The target is the copper chaperone CopZ from Maribacter, possibly a single domain of it: MGIKLFISFFFLSALSFSDISAQESTSKIVMQTPNNITHATIAIDGMACQEGCANKIGANLKEAKGVLSADISFENKNGIIVFDPTVIGLEEIEHIITNTKFNNYVYTIKSIQINKE

The starting binder is a 120-residue nanobody: EVQLVESGGGLVQPGGSLRLSCTTSTSLNLLASMGWYRQAPGKQRELVASIRLLSGTNYADSMKGRFTISRDNARNTVFLEMNNLTTEDTAVYYCNAAEFTVVGGEEDYWGQGTQVTVSS

Co-folded model of the target and the binder:
Amino acid sequence: MGIKLFISFFFLSALSFSDISAQESTSKIVMQTPNNITHATIAIDGMACQEGCANKIGANLKEAKGVLSADISFENKNGIIVFDPTVIGLEEIEHIITNTKFNNYVYTIKSIQINKE
Amino acid sequence: EVQLVESGGGLVQPGGSLRLSCTTSTSLNLLASMGWYRQAPGKQRELVASIRLLSGTNYADSMKGRFTISRDNARNTVFLEMNNLTTEDTAVYYCNAAEFTVVGGEEDYWGQGTQVTVSS
Repeated sequence: MGIKLFISFFFLSALSFSDISAQESTSKIVMQTPNNITHATIAIDGMACQEGCANKIGANLKEAKGVLSADISFENKNGIIVFDPTVIGLEEIEHIITNTKFNNYVYTIKSIQINKE
Repeated sequence: EVQLVESGGGLVQPGGSLRLSCTTSTSLNLLASMGWYRQAPGKQRELVASIRLLSGTNYADSMKGRFTISRDNARNTVFLEMNNLTTEDTAVYYCNAAEFTVVGGEEDYWGQGTQVTVSS
């Protein structure tokens, strides 16, 4: 549950250096090199529009650590999420999608396709 | 391809406990499911417990309350804690994992199995 992710994030952040923005904290990372990235195409049922449903799901996903991008499309009934699987997993991505709040809509995941880079 | 290595099997007396472990060669964060099956001599392989991304945790009815499946994502390991074992739990226990494919289906992978023997 959240405890495992929480502990992992604490230790990693103490060692890492990153330059995503003005390279803050950062740390070491040194690199901050390209992560092991994964592309997931997730079919999402329950969206009623782009501006309310899809964009809100996308915004919530983009706030999660480990998500590099999230392109949620009402027209295609899916989302294309690029993420670092050493930081975030499909379980948390699913929770973010299904727990997104907009009116009384219920979002569910119909299928997942995975490409690894 | 996903490689699975089971450990923790062995001989135990009725009423005893064992903890099985299964280490995977890929991140648990990418799997569609992971779980444990067993096969007793002369029987078909049957589900014991599974964790599925989209369906949650599932146990066979006879294992509810006695067996617990869990995972440690940092070590890519899935566990099966078995309590109150009886001779009817004697079987080879197999770790299973399923991976999403690029075409939207799932592909199953199996370990070689670990023997659990319950006898007095």

The site spans a target helix carrying Leu90, Glu91 and Glu94, strands bearing Phe83 and Ile112 through Lys116, and loops around Met31 and Pro85. Numbering is sequential along each chain, not by an antibody scheme. All structures and outcomes here come from computation, not experiment. Each design is made from the best so far, the incumbent, initially the starting nanobody.

The first design changes binder phenylalanine 100 to tyrosine in CDR3. The starting nanobody cannot be placed reliably on the target, so the old contacts are unknown. The predicted interaction loses strength against the incumbent. The variant has no dependable placement either, leaving the loss unexplained.

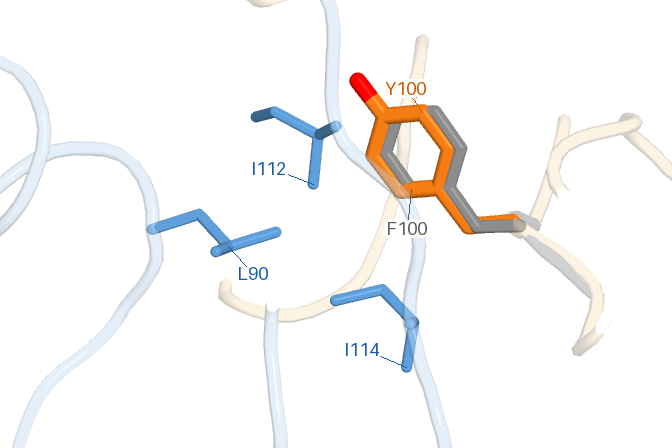
Phenylalanine 100 to tyrosine is overlaid near target Leu90, Ile112 and Ile114, with the old side chain gray, the new orange and target residues blue. Each close-up shows one of several predicted models, with close polar atoms joined by dashes; the description keeps to bonds found in a majority of the models.

Glycine 104 to proline also alters a CDR3 residue with unknown contacts. With it, the binder is expected to bind less avidly. The pose stays uncertain and offers no structural reason.

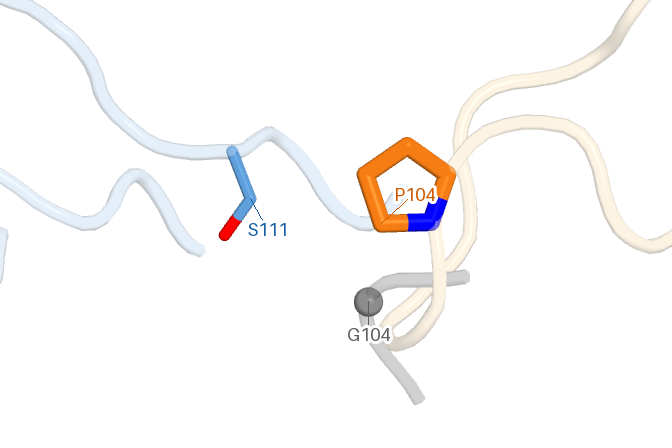
Glycine 104 to proline is overlaid near target Ser111.

Serine 27 to phenylalanine falls in CDR1, again without known contacts. The result is a far tighter predicted binder and becomes the incumbent. The complex is now well defined, with the ring against target Asn36, Pro85 and Thr86. Aromatic rings pack well on proline, and this one probably anchors the loop.

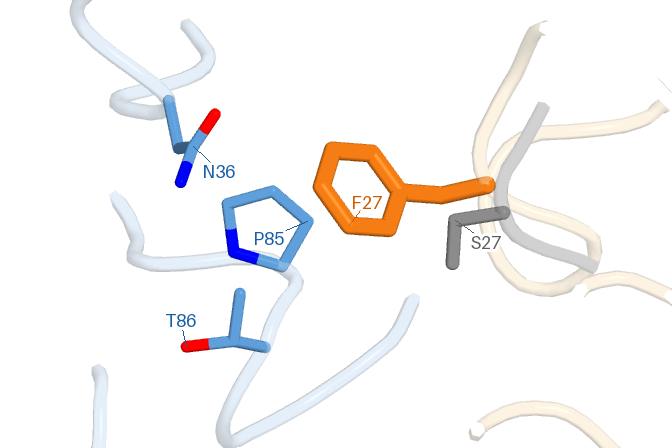
Serine 27 to phenylalanine is shown with target Asn36, Pro85 and Thr86.

In CDR2, leucine 53 to methionine replaces a side chain resting on target Leu90 and Glu91. Following this mutation, modelled binding is reduced. Methionine touches the same residues, while binder Leu54 trades target Glu94 for Ile112. The more flexible chain may cost more to order without adding packing of its own.

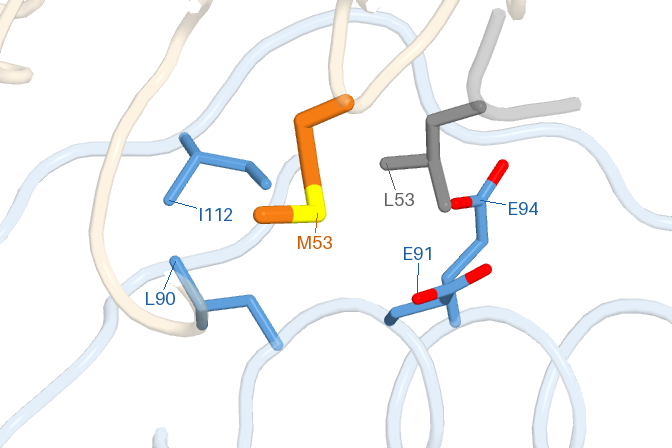
Leucine 53 to methionine is shown with target Leu90, Glu91, Glu94 and Ile112.

Asparagine 29 to leucine changes a CDR1 residue that hydrogen-bonds to the backbone of target Pro85, lies against Gly89 and pairs backbone to backbone with Leu90. Predicted affinity decreases sharply. No reliable pose remains, suggesting that a branched hydrocarbon fits poorly so close to the target's polar backbone.

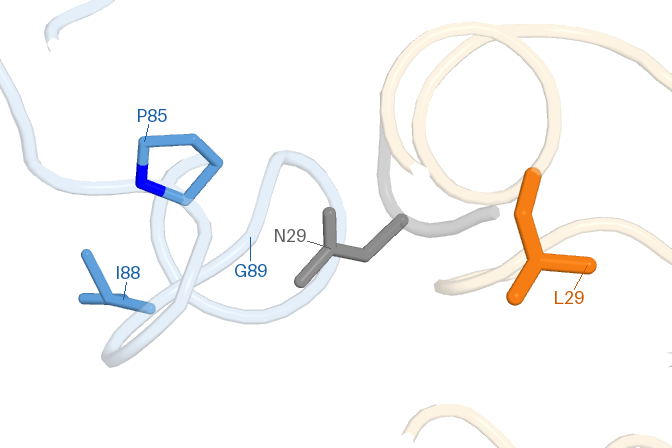
Asparagine 29 to leucine is overlaid near target Pro85, Ile88 and Gly89.

Asparagine 29 to tyrosine starts from those same contacts. Judged against the incumbent, the computed hold is far looser. The placement again becomes uncertain. Tyrosine can hydrogen-bond, so size and shape probably matter here as well as polarity.

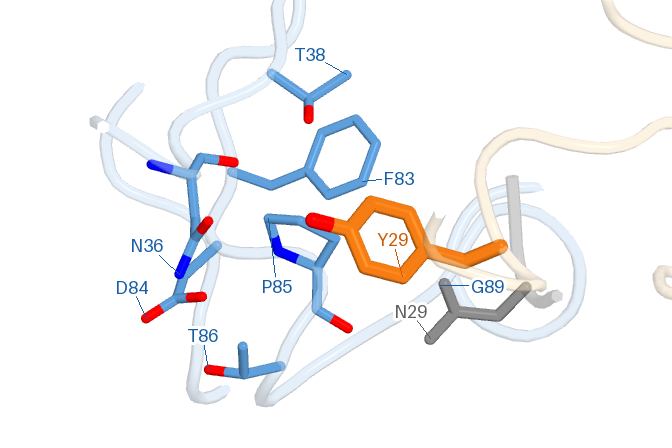
Asparagine 29 to tyrosine is overlaid near target Phe83, Pro85, Thr86 and Gly89.

Valine 102 to leucine lengthens a CDR3 side chain lying on target Asn115. The predicted interaction keeps about the same strength, and the incumbent stays. Leucine also meets Asn115, and its extra carbon apparently finds nothing more to bury.

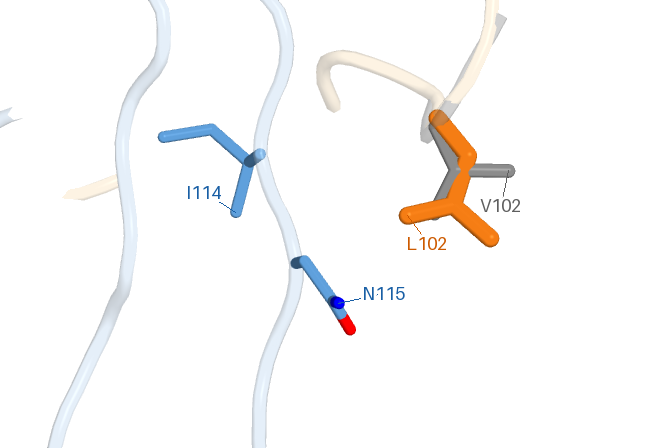
Valine 102 to leucine is shown with target Ile114 and Asn115.

Leucine 54 to tyrosine replaces a CDR2 contact with target Glu94. With it, the binder is predicted to bind less avidly. The ring reaches target Ile109 and Ile112 as well as Glu94, but the pose shifts, so making room for it may compromise the fit elsewhere.

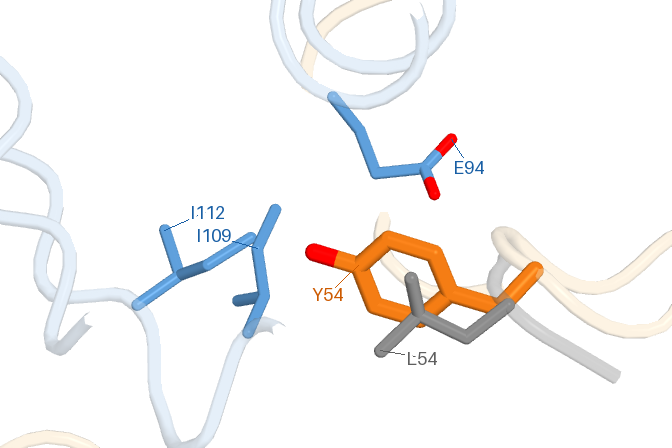
Leucine 54 to tyrosine is shown with target Glu94, Ile109 and Ile112.

Leucine 30 to serine changes the CDR1 residue covering target Thr38, Phe83 and Pro85. The result is a much looser binder in the model. Serine hydrogen-bonds to the backbone of target Leu90 but gives up that packing. Neighbouring contacts rearrange, and binder Thr26 loses its hydrogen bond to target Lys116. The new bond probably cannot repay the lost nonpolar burial.

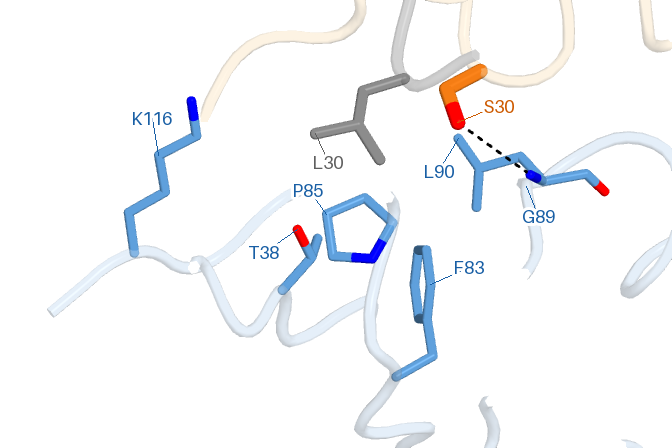
Leucine 30 to serine is shown with target Thr38, Phe83, Pro85 and Leu90.

The next design combines phenylalanine 100 to tyrosine with valine 103 to threonine in CDR3. The phenylalanine sits on target Leu90, Ile112 and Ile114, while the valine only grazes Gln113. Following these mutations, predicted binding is enhanced, and both are carried forward. Each new residue keeps its predecessor's contacts, while binder Leu30 leaves target Thr38 and binder Leu54 leaves target Glu94. These contacts do not explain the gain, and neither mutation can take sole credit. Tyrosine alone fared worse earlier, but in a binder lacking Phe27.

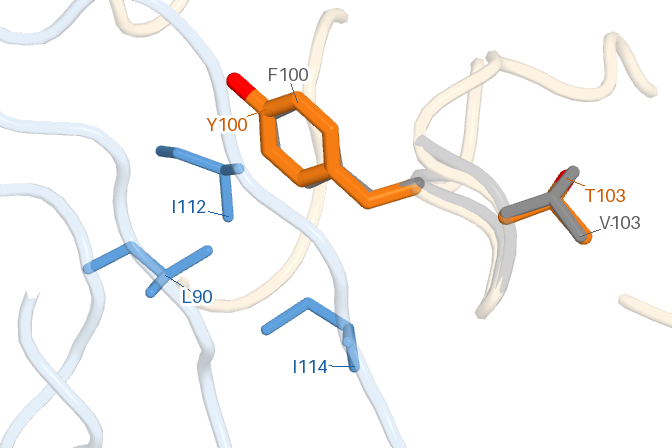
Phenylalanine 100 to tyrosine and valine 103 to threonine are shown with target Leu90, Ile112 and Ile114.

Leucine 54 to glutamate alters a side chain that now rests on target Ile109. Computed affinity decreases steeply. The binder can no longer be placed with confidence, plausibly because a carboxylate suits neither that isoleucine nor the nearby target Glu94.

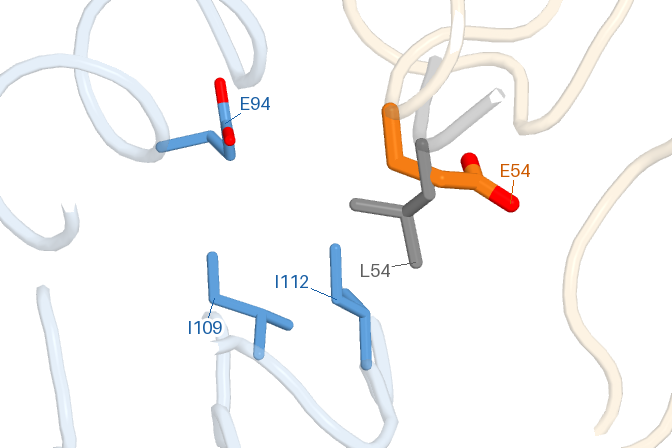
Leucine 54 to glutamate is overlaid near target Glu94, Ile109 and Ile112.

Leucine 30 to threonine revisits the contact with target Phe83 and Pro85. The predicted hold is neither appreciably firmer nor looser, so leucine stays. Threonine retains Phe83 and hydrogen-bonds to target Lys116. Its methyl group, which serine lacks, may preserve enough packing for that bond to make up the difference.

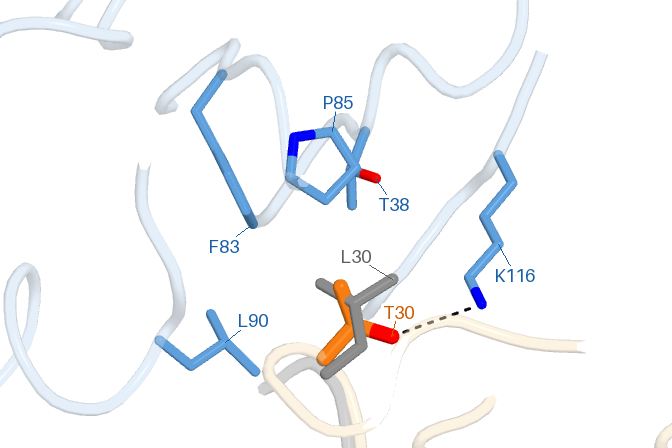
Leucine 30 to threonine is shown with target Phe83, Pro85 and Lys116.

Phenylalanine 27 to serine restores the original residue where the ring meets target Asn36, Pro85 and Thr86. The modelled interaction loses a great deal of strength. Serine only brushes Pro85, and the bond from binder Thr26 to target Lys116 disappears, consistent with the ring holding CDR1 in place.

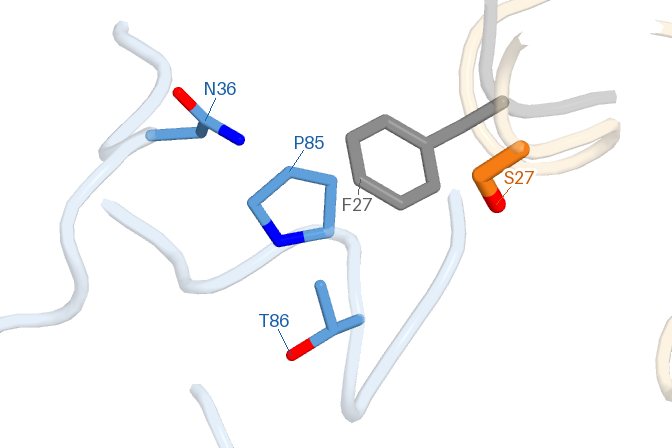
Phenylalanine 27 to serine is shown with target Asn36, Pro85 and Thr86.

Leucine 30 to methionine again changes the side chain on target Phe83 and Pro85. With it, the binder is expected to bind far more avidly, and it becomes the incumbent. Methionine keeps both contacts and extends to target Gly89 and Leu90. The pose shifts, bringing binder framework residues Val5 and Thr23 onto target Ile29 and pairing the backbones of binder Ser25 and target Gln32. Binder Thr26 and Asn29 lose their respective hydrogen bonds to target Lys116 and Pro85, and binder Phe27 leaves target Asn36. The unbranched chain probably lets the nanobody settle over a broader surface.

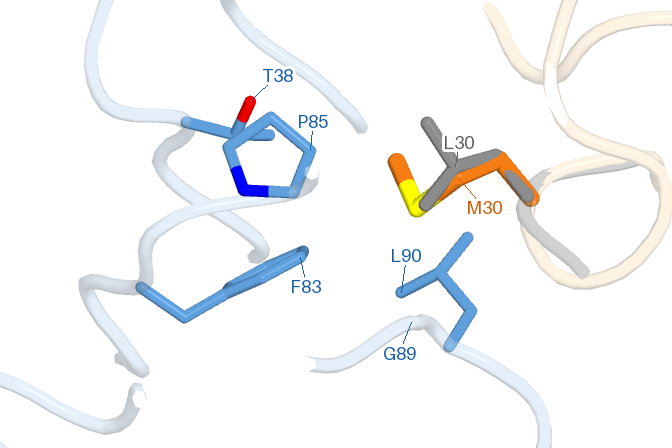
Leucine 30 to methionine is overlaid near target Phe83, Pro85, Gly89 and Leu90.

Leucine 54 to arginine comes together with glycine 104 to leucine. The old leucine contacts target Ile109, and the glycine skims Ile112 and Gln113. The result is a far looser predicted binder. Its pose is unreliable. Either a charge beside Ile109 or added bulk in CDR3 could be responsible, and this design cannot separate them.

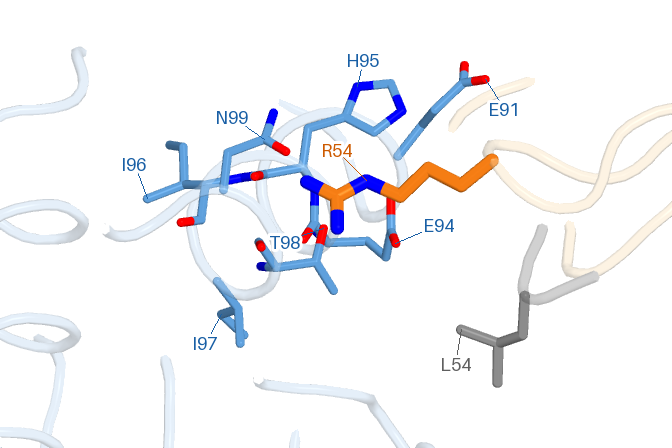
Leucine 54 to arginine is overlaid near target Glu91, Glu94, His95 and Thr98.

Phenylalanine 27 to serine is now tried in the shifted pose, where the ring lies on target Met31, Pro85 and Thr86. Following the mutation, computed binding is greatly reduced. Serine finds no lasting contact, and the framework lets go of target Ile29 and Gln32. The broader interface thus seems to depend on the ring.

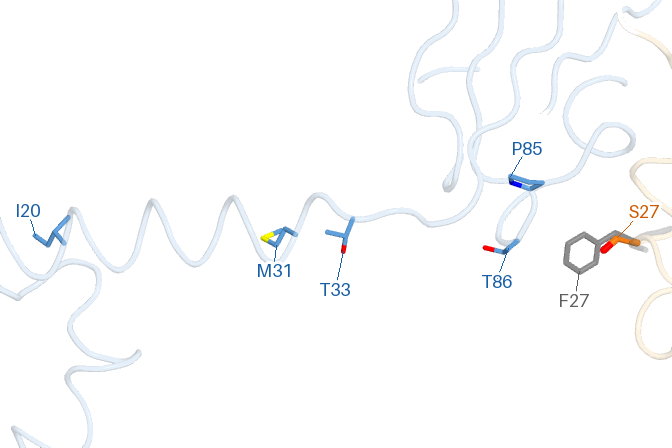
Phenylalanine 27 to serine is shown with target Met31, Pro85 and Thr86.

Threonine 26 to aspartate changes a CDR1 residue in glancing contact with target Met31. Predicted affinity decreases. Aspartate has no consistent partner, and the same framework contacts vanish. A charge here may disturb how the loop and adjoining framework sit, even though threonine itself touches little.

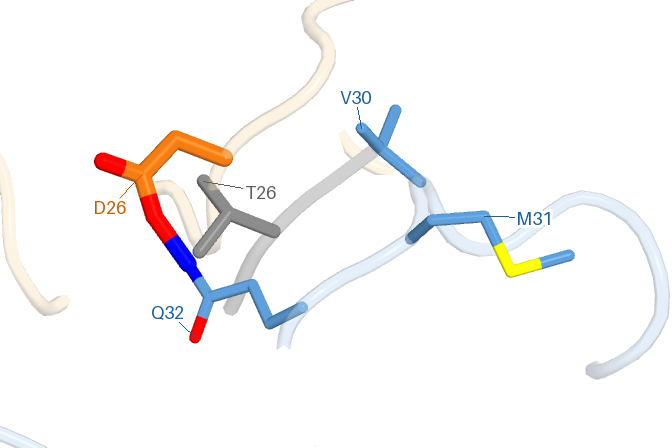
Threonine 26 to aspartate is shown with target Val30, Met31 and Gln32.

Phenylalanine 27 to aspartate replaces the ring on target Met31, Pro85 and Thr86. Judged against the incumbent, the modelled hold is far looser. Aspartate scarcely reaches Pro85, and the framework contacts with target Ile29 and Gln32 go again, although binder Asn73 gains a hydrogen bond to target Glu91. Like serine, this short polar residue apparently cannot cover the patch.

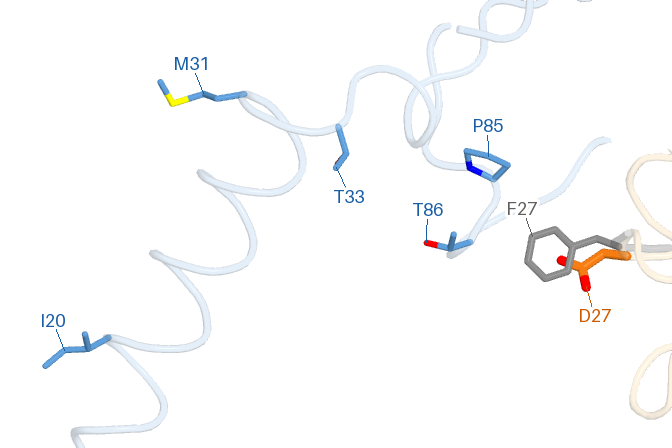
Phenylalanine 27 to aspartate is shown with target Met31, Pro85 and Thr86.

The best design carries serine 27 to phenylalanine, leucine 30 to methionine, phenylalanine 100 to tyrosine and valine 103 to threonine. It has a confidently modelled interface and is predicted to bind far better than the start.

Its sequence is: EVQLVESGGGLVQPGGSLRLSCTTSTFLNMLASMGWYRQAPGKQRELVASIRLLSGTNYADSMKGRFTISRDNARNTVFLEMNNLTTEDTAVYYCNAAEYTVTGGEEDYWGQGTQVTVSS

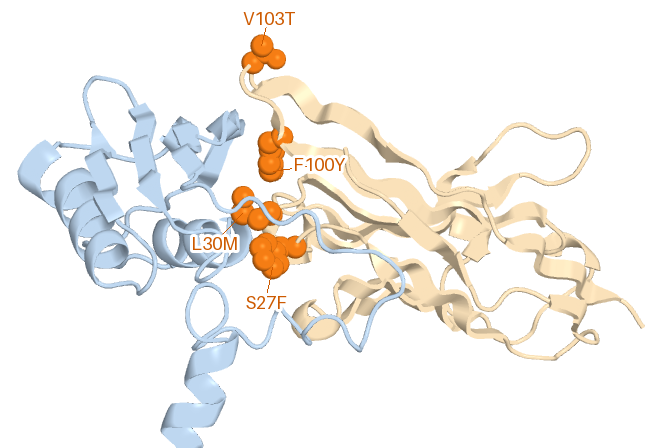
The whole complex shows the target in pale blue and the binder in pale orange, with side chains that differ from the start as orange spheres.

Against this target, the predictions favor a binder anchored through CDR1. That means an aromatic ring at binder position 27 over target Met31, Pro85 and Thr86, a compact asparagine at 29, whose backbone pairs with target Leu90 and Glu91, and a long, flexible nonpolar chain at 30, reaching from target Phe83 to Leu90. In CDR2 they favor leucines at 53 and 54, against the target helix and Ile109.

In CDR3, the favored model lays binder Tyr100 on target Leu90, Ile112 and Ile114, while the backbone of binder residues 101 and 102 pairs with target Ile114, and either valine or leucine serves at 102. Salt bridges join binder Arg71 to target Glu91 and binder Glu99 to target Lys116, though no mutation tests them. The predictions argue against small polar residues at binder position 27, leucine or tyrosine at 29, serine at 30, methionine at 53, tyrosine at 54, and negative charge at 26, 27 or 54.